The target is a cytoplasmic protein from Hyphomicrobiales: MNRQELERAQSHSVHNRAELETSRRCGCFHCESVFTASAVLHWTDRSRVQGEWTALCPSCGIDSVIGDAAGFGMSPVFLREMKDRWFGSGRA

The starting binder is a nanobody (VHH): QLQLQESGPGLVKPSETLSLTCTVSGGSISSRDYIWGWIRQPPGKGLEWIGHIDHDGNTFYNPSLENRVTISVDTSKNQFSLKLSSVTAADTAVYYCARVRRMSFLGPGEPSYYRGQGTLVTVSS

The two are predicted to dock like this:
């Protein structure tokens, strides 16, 4: 994926409850787990509009969850490319 | 000038509790923008996520460790800590603390992940 595609995909990891609930599969690009929306137990960014809440990954708790309704397949390659882009570097 | 500094004993006896502290300077640990975590790398192996704590005090632990791990925060000292109980030689690793920026607060060109320098903890008699 190019930089613009990776950034567009990341934009679907926020305020995404409605999209996740229409997805067949959801994936976390921090821990690379795959699950259904019903596995999400915790939400952040909770406003009065429930569909705009942001999922926390049920396995690792990071707000790095994307559903396939966003137009991205939850393949191992996709999740790994996203992980490398967003979590593959760090500074101290 | 964010800085994350791990501190604690470098040698821990089997069956005892490994205890590490991460001191944060150049930023506030109570900010809702961030999640604060612990990662380790056993010798010759990849990085393993241990767990983290968010601004609301919610903890999330690696399921393989969850029975033995506690992460806590001390906002008055701008610190967060790791306790890993009942350690064995398999827990020998370089331990890192990390700051993870929440995706909702990630700006263009900003890194999502900052990691400390790491501290080696050896579990041995």

Residues are numbered sequentially along each chain, not by an antibody scheme. The site is mostly loops, centered on target Cys60, Gly61, Ile62 and Asp63, with helices contributing Gln10, Trp86 and Phe87. The binder's CDR2 lies against target residues 60 to 62, while CDR3 reaches target Asp45, Asp63, the aromatic Phe29, Trp86 and Phe87, and the C-terminal tail. All structures are modeled, and all effects on binding are estimates untested by experiment. Each candidate is made from the incumbent, the best design so far, and compared with it.

The first candidate changes His52 to Trp in CDR2 and Met103 to Phe in CDR3. The histidine touches target Ile62, while the methionine lies against target Gln10, Phe29, Asp63 and Phe87, its backbone hydrogen bonding to Asp63. Predicted affinity is higher, and both mutations are kept. Trp52 adds packing and a hydrogen bond with target His30. Phe103 retains the methionine's contacts and adds target Trp86, which binder Leu106 releases. Both rings plausibly suit their aromatic neighbors, though their contributions cannot be separated here.

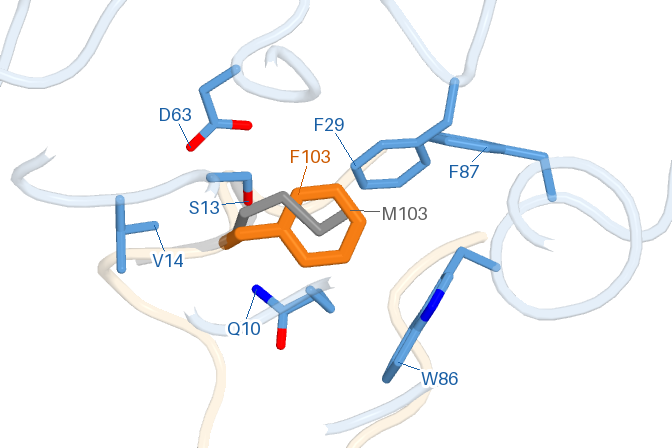
Met103 to Phe, with the old side chain gray, the new one orange, and target residues including Phe29, Trp86 and Phe87 blue. Each close-up shows one of several predicted models, with close polar atoms joined by dashes; only those that persist from model to model count as bonds in the text.

Next, Trp52 to His is paired with Phe103 to Pro, replacing the rings that meet target His30 and the target's aromatic cluster, respectively. The pair is predicted to weaken binding greatly. The binder shifts, and Pro103 loses target Trp86 and the backbone bond to Asp63. Binder Arg102 gains salt bridges to target Asp45 and Asp63, apparently too little to compensate.

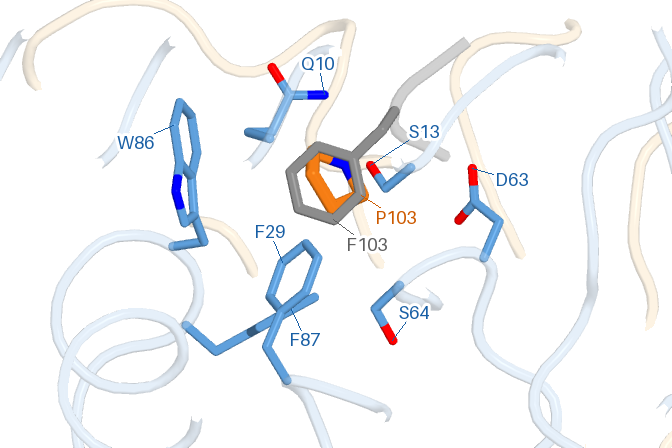
Phe103 to Pro, with target Gln10, Phe29, Asp63 and Phe87.

Asp54 to Tyr alters a CDR2 residue that has no stable contact with the target. The mutation is computed to be unfavorable. Tyrosine reaches target Thr44, Leu56 and Asp63 and hydrogen bonds to the backbone of Gly61 and Asp63. However, the binder moves, and its Ile35, Trp49 and Trp52 lose packing against target Ile62, Cys31 and His30, respectively. Those losses may outweigh the gains.

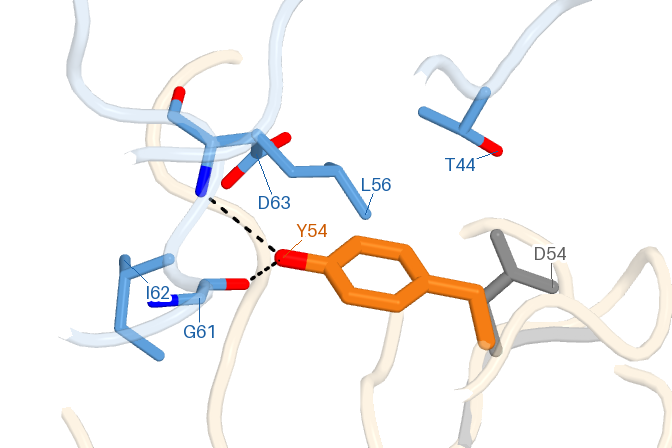
Asp54 to Tyr near target Thr44, Leu56, Gly61 and Asp63, with the old binder overlaid on the new pose.

In CDR3, Pro111 to Arg replaces another residue without a lasting target contact. This is predicted to strengthen binding, and the candidate becomes the incumbent. Arginine hydrogen bonds to the backbone of target Gly90 and Arg91, and binder Tyr113, Tyr114 and Arg115 gain contacts along the same tail. A long hydrogen bond donor probably helps hold the tail against the binder.

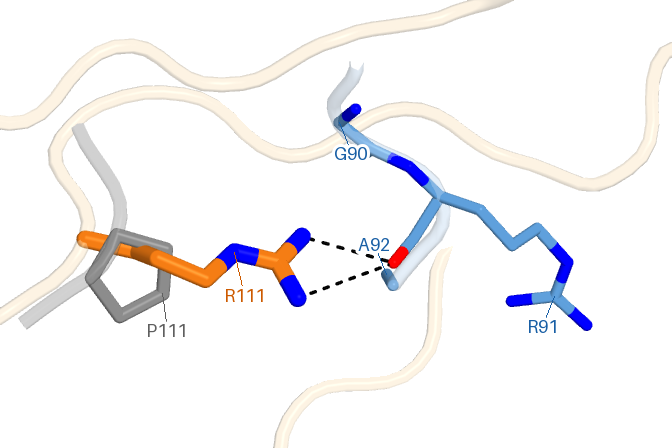
Pro111 to Arg beside target Gly90, Arg91 and Ala92.

Ser112 to Arg enlarges the adjacent residue, which only grazes target Trp86. Predicted affinity is much lower. The arginine rests on target Phe87, but binder Arg111, Tyr114 and Arg115 each lose a tail contact, suggesting that bulk here disturbs the neighboring stretch.

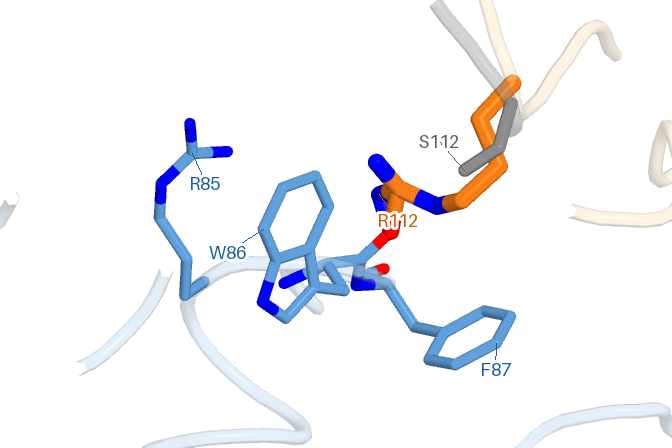
Ser112 to Arg beside target Arg85, Trp86 and Phe87.

Trp52 to Leu removes an indole that hydrogen bonds to target His30 and lies against His30, Cys60 and Ile62. The change is computed to be unfavorable. Leucine touches all three but cannot make the bond, so the indole's NH or its broader surface probably accounts for the difference.

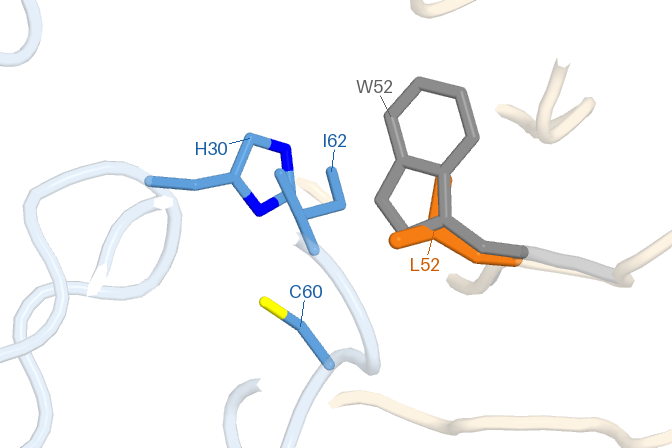
Trp52 to Leu among target His30, Cys60 and Ile62.

Arg32 to Ser in CDR1 comes together with Tyr114 to Gln in CDR3. The arginine brushes target Thr44, and the tyrosine rests on target Ala92. Together they are predicted to weaken binding. Neither replacement holds a steady contact, and binder Arg111, Tyr113 and Arg115 lose tail interactions. A looser tail is a plausible cause, but either mutation could be responsible.

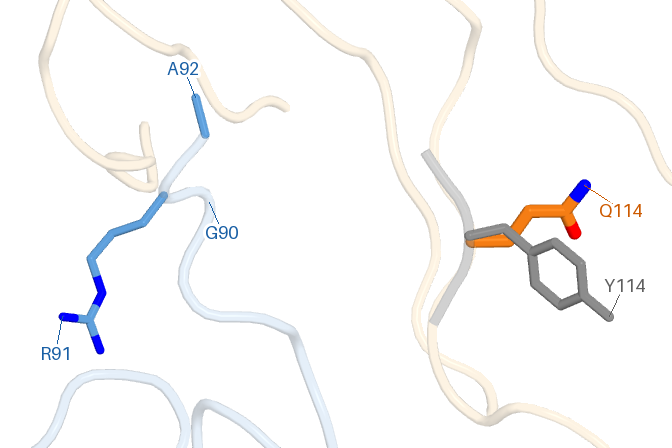
Tyr114 to Gln near target Gly90, Arg91 and Ala92.

Arg102 to Lys preserves the charge of a CDR3 residue lying against target Asp63. Predicted affinity is far lower. Lysine keeps that contact and hydrogen bonds to target Thr44, while binder Val100 loses target Phe87 and binder Arg115 loses target Gly90. Arginine's flat guanidinium group may help organize the loop, though the local contacts do not explain so large a drop.

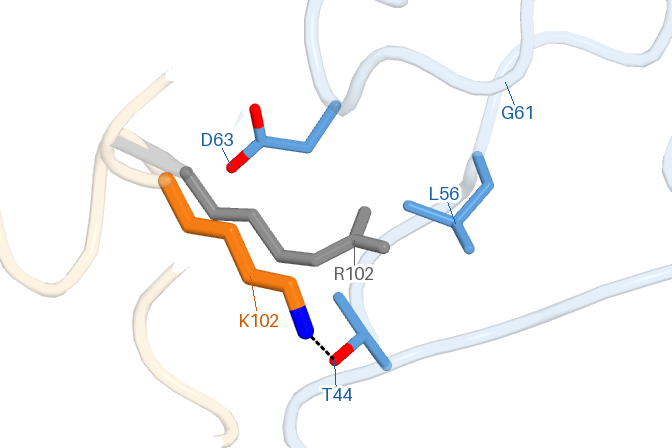
Arg102 to Lys with target Thr44, Leu56, Gly61 and Asp63.

Phe103 to Pro is now made alone, at the residue that fills the target's aromatic cluster and bonds through its backbone to target Asp63. It is computed to be strongly unfavorable. Proline gains a backbone bond to target Gln10 but loses Trp86, Phe87 and the Asp63 bond. Its small ring and lack of a backbone NH are the likely reasons.

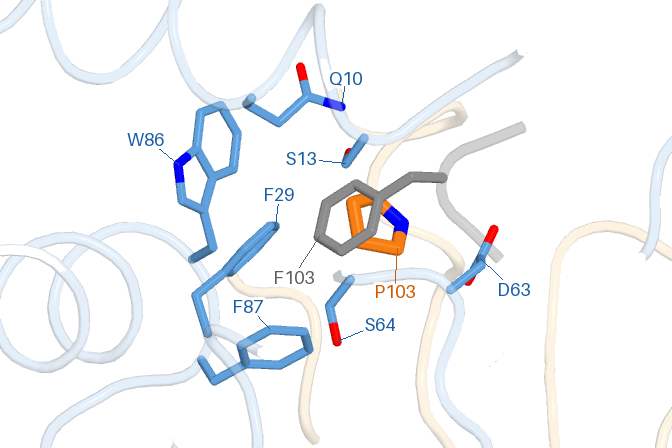
Phe103 to Pro among target Gln10, Asp63, Trp86 and Phe87.

Arg111 to Val exchanges the side chain that bonds to the backbone of target Gly90 and Arg91. Predicted affinity is lower. Valine finds no stable partner, and binder residues 113 to 115 lose the tail contacts that arrived with arginine, supporting the idea that it steadies this region.

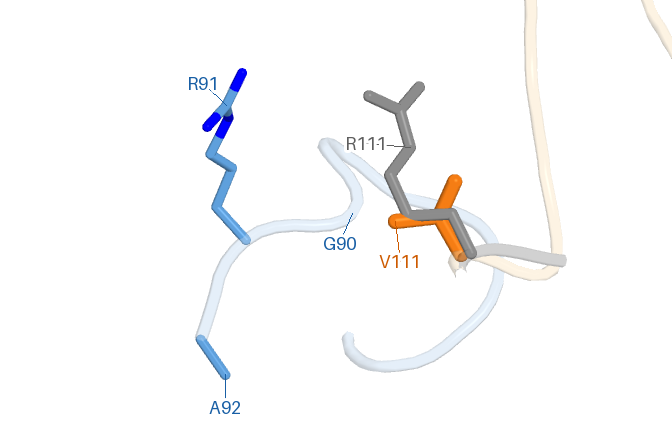
Arg111 to Val beside target Gly90, Arg91 and Ala92.

Tyr114 to Leu puts an aliphatic side chain where the ring meets target Ala92. The mutation is predicted to weaken binding. Leucine only skims target Gly90 and Ala92, and binder Arg111 and Gln117 lose hydrogen bonds to target Arg91. The broad ring may give the tail a better resting surface.

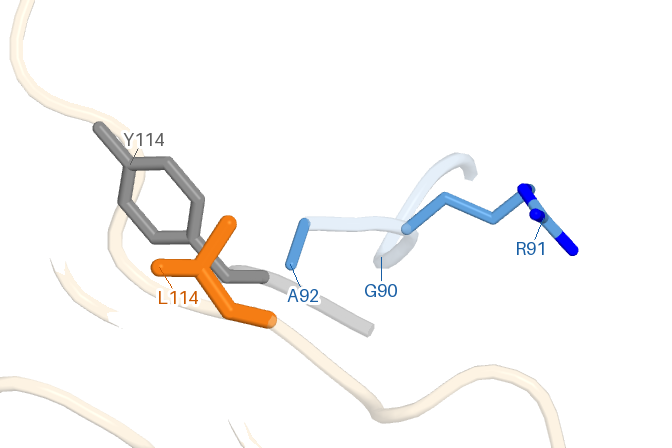
Tyr114 to Leu near target Gly90, Arg91 and Ala92.

In CDR2, Phe60 to Thr replaces a ring covering target Ser59, Cys60 and Gly61. This candidate's predicted affinity is much lower. Threonine still reaches the latter two, but binder Trp49 loses target Cys31, and hydrogen bonds to the tail disappear. Small target residues leave the loop backbone exposed, and a flat hydrophobic ring probably covers it better.

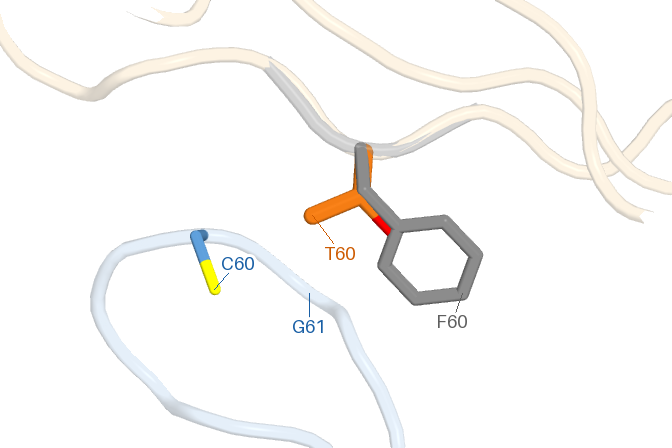
Phe60 to Thr at target Cys60 and Gly61, with the old binder overlaid on the new pose.

Phe60 to Asn and Phe103 to Leu together replace the ring on that target loop and the ring in the aromatic cluster. The combination is computed to be highly unfavorable. Asn60 loses target Ser59. Leu103 keeps the backbone bond to target Asp63 and adds one to Gln10, but loses Trp86. Reduced aromatic surface may be costly at either position.

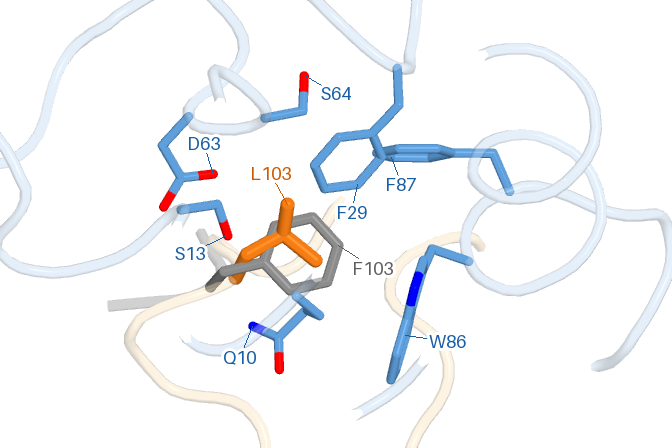
Phe103 to Leu among target Gln10, Phe29, Asp63 and Trp86.

Arg32 to Gln removes a positive charge in marginal contact with target Thr44. Predicted affinity is lower. Glutamine makes no consistent contact, and binder Gln117 loses its bond to target Arg91. These small changes offer no clear explanation.

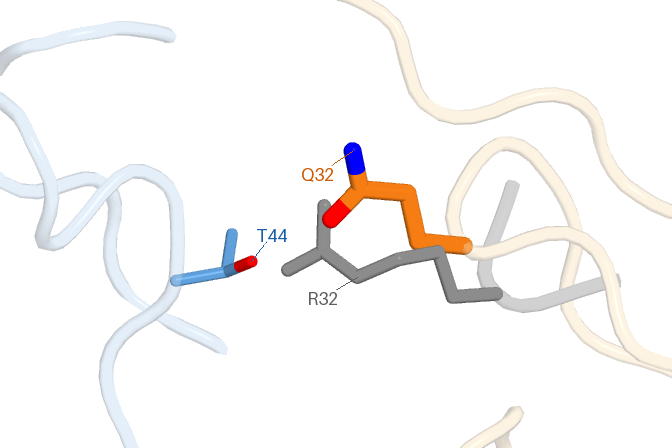
Arg32 to Gln near target Thr44.

Ser112 to Phe places a ring where serine lightly touches target Trp86. It is predicted to weaken binding sharply. Phenylalanine reaches target Ile62 and Phe87, yet binder Arg115 and Gln117 lose hydrogen bonds to the tail. Since arginine behaves similarly here, size seems a likelier problem than charge.

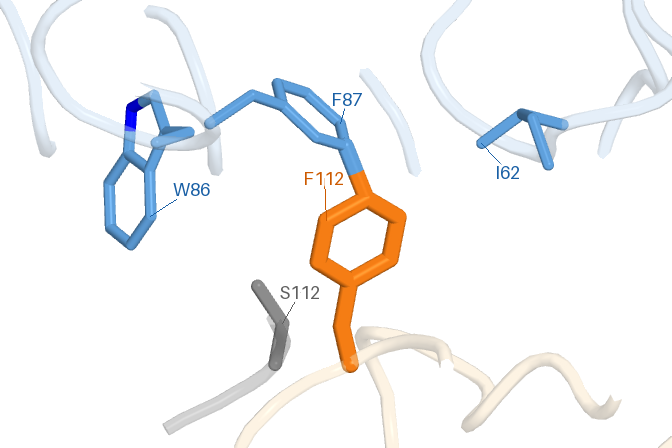
Ser112 to Phe with target Ile62, Trp86 and Phe87.

Phe60 to Asn, on its own, sets a small amide in place of the ring over target Ser59, Cys60 and Gly61. Predicted affinity is far lower. Asparagine touches only Cys60, and several tail contacts are lost. As with threonine, a short polar side chain appears unable to cover this loop.

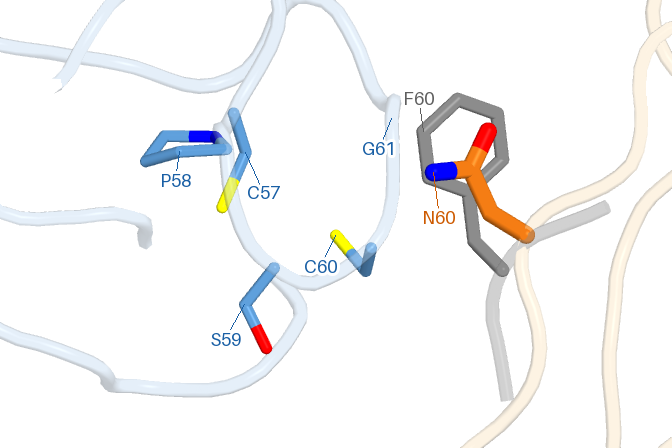
Phe60 to Asn along the target loop from Cys57 to Gly61.

Asp54 to Tyr is made on the incumbent carrying Arg111, where the aspartate still has no stable target partner. The mutation is computed to be favorable and is carried forward. Tyrosine lies against target Leu56 and Gly61 and hydrogen bonds to the Gly61 backbone, while binder Arg102 gains a salt bridge to target Asp45. This time the binder stays in place. The earlier Tyr54 candidate differs only in having Pro111, so a better-held tail may let the ring fit without displacing other contacts.

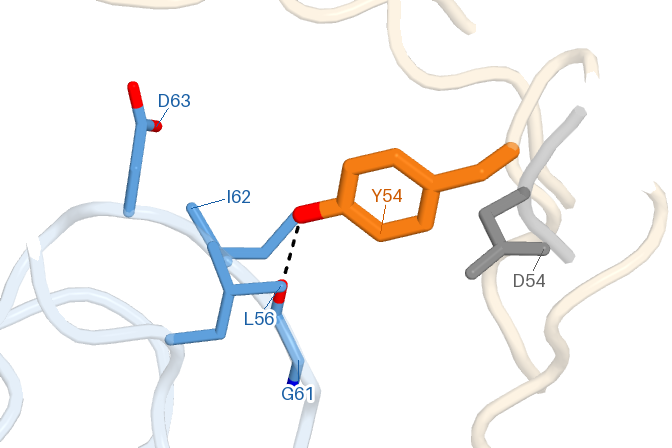
Asp54 to Tyr beside target Leu56, Gly61, Ile62 and Asp63.

Tyr113 to Ala shortens a CDR3 side chain resting on target Phe87. This is predicted to weaken binding substantially. Alanine still touches Phe87, but binder Val100, Ser112 and Arg115 lose contacts with target Ile62, Trp86 and Gly90, respectively. The ring probably braces the surrounding interface.

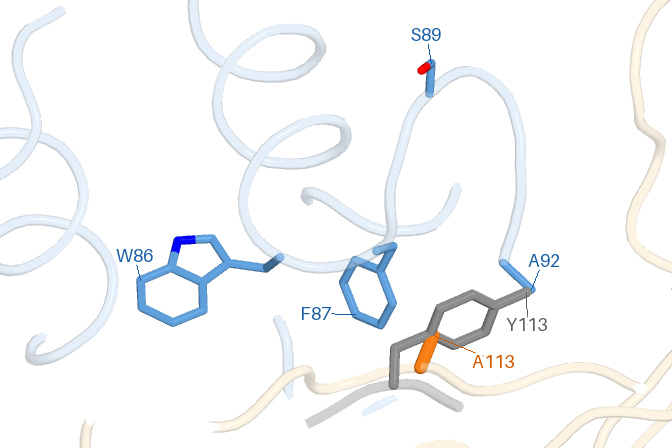
Tyr113 to Ala near target Trp86, Phe87, Ser89 and Ala92.

Tyr54 to Met substitutes a flexible chain for the ring that touches target Leu56 and bonds to Gly61. Predicted affinity is lower. Methionine retains only the packing against Gly61, which suggests that hydrophobicity alone cannot replace tyrosine's shape and hydrogen bonding.

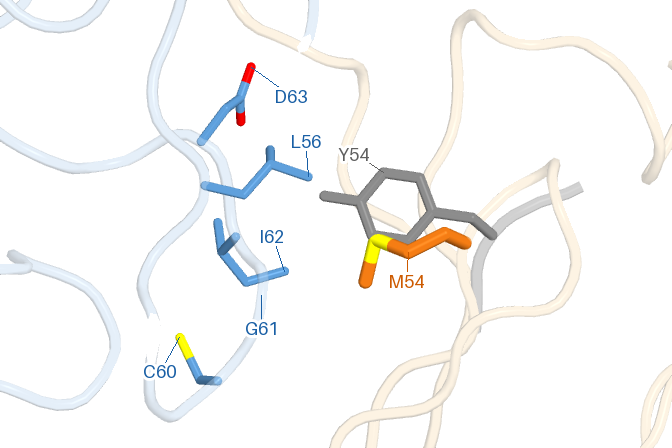
Tyr54 to Met beside target Leu56, Cys60 and Gly61.

The best design overall carries His52 to Trp, Asp54 to Tyr, Met103 to Phe and Pro111 to Arg. Its interface is modeled with confidence, and its predicted affinity is much higher than the starting binder's.

Its sequence is: QLQLQESGPGLVKPSETLSLTCTVSGGSISSRDYIWGWIRQPPGKGLEWIGWIYHDGNTFYNPSLENRVTISVDTSKNQFSLKLSSVTAADTAVYYCARVRRFSFLGPGERSYYRGQGTLVTVSS

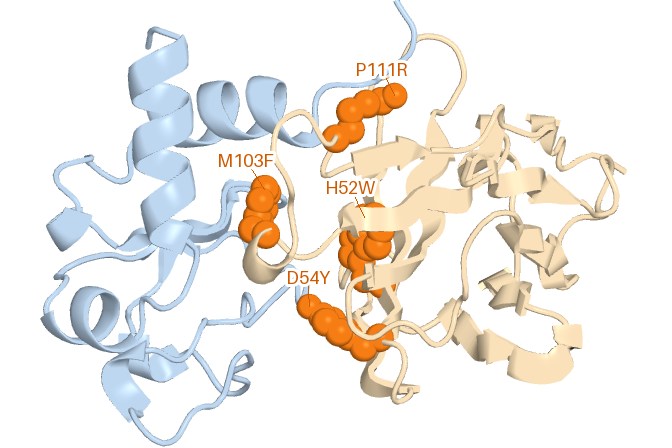
The final complex, with the target pale blue, the binder pale orange and the mutated side chains as orange spheres.

Against this target, the predictions favor aromatic coverage of two patches. Around the target loop from Leu56 to Ile62 and nearby His30, they prefer binder Trp52, Phe60 and Tyr54, the last only with Arg111 present. At the target's aromatic cluster, they prefer binder Tyr113 and Phe103, whose backbone also bonds to target Asp63.

They also favor arginine over lysine at binder position 102, near target Asp45 and Asp63, and a small serine at 112. Binder Arg111 and Tyr114 appear to support the target's tail, although neither keeps a steady contact in the final model, where binder Arg115 meets it. Binder Arg32 is preferred for unclear reasons. The predictions discourage proline at 103, short polar residues at 60, bulk at 112 and truncation at 113, along with new contacts that come at the cost of the established pose.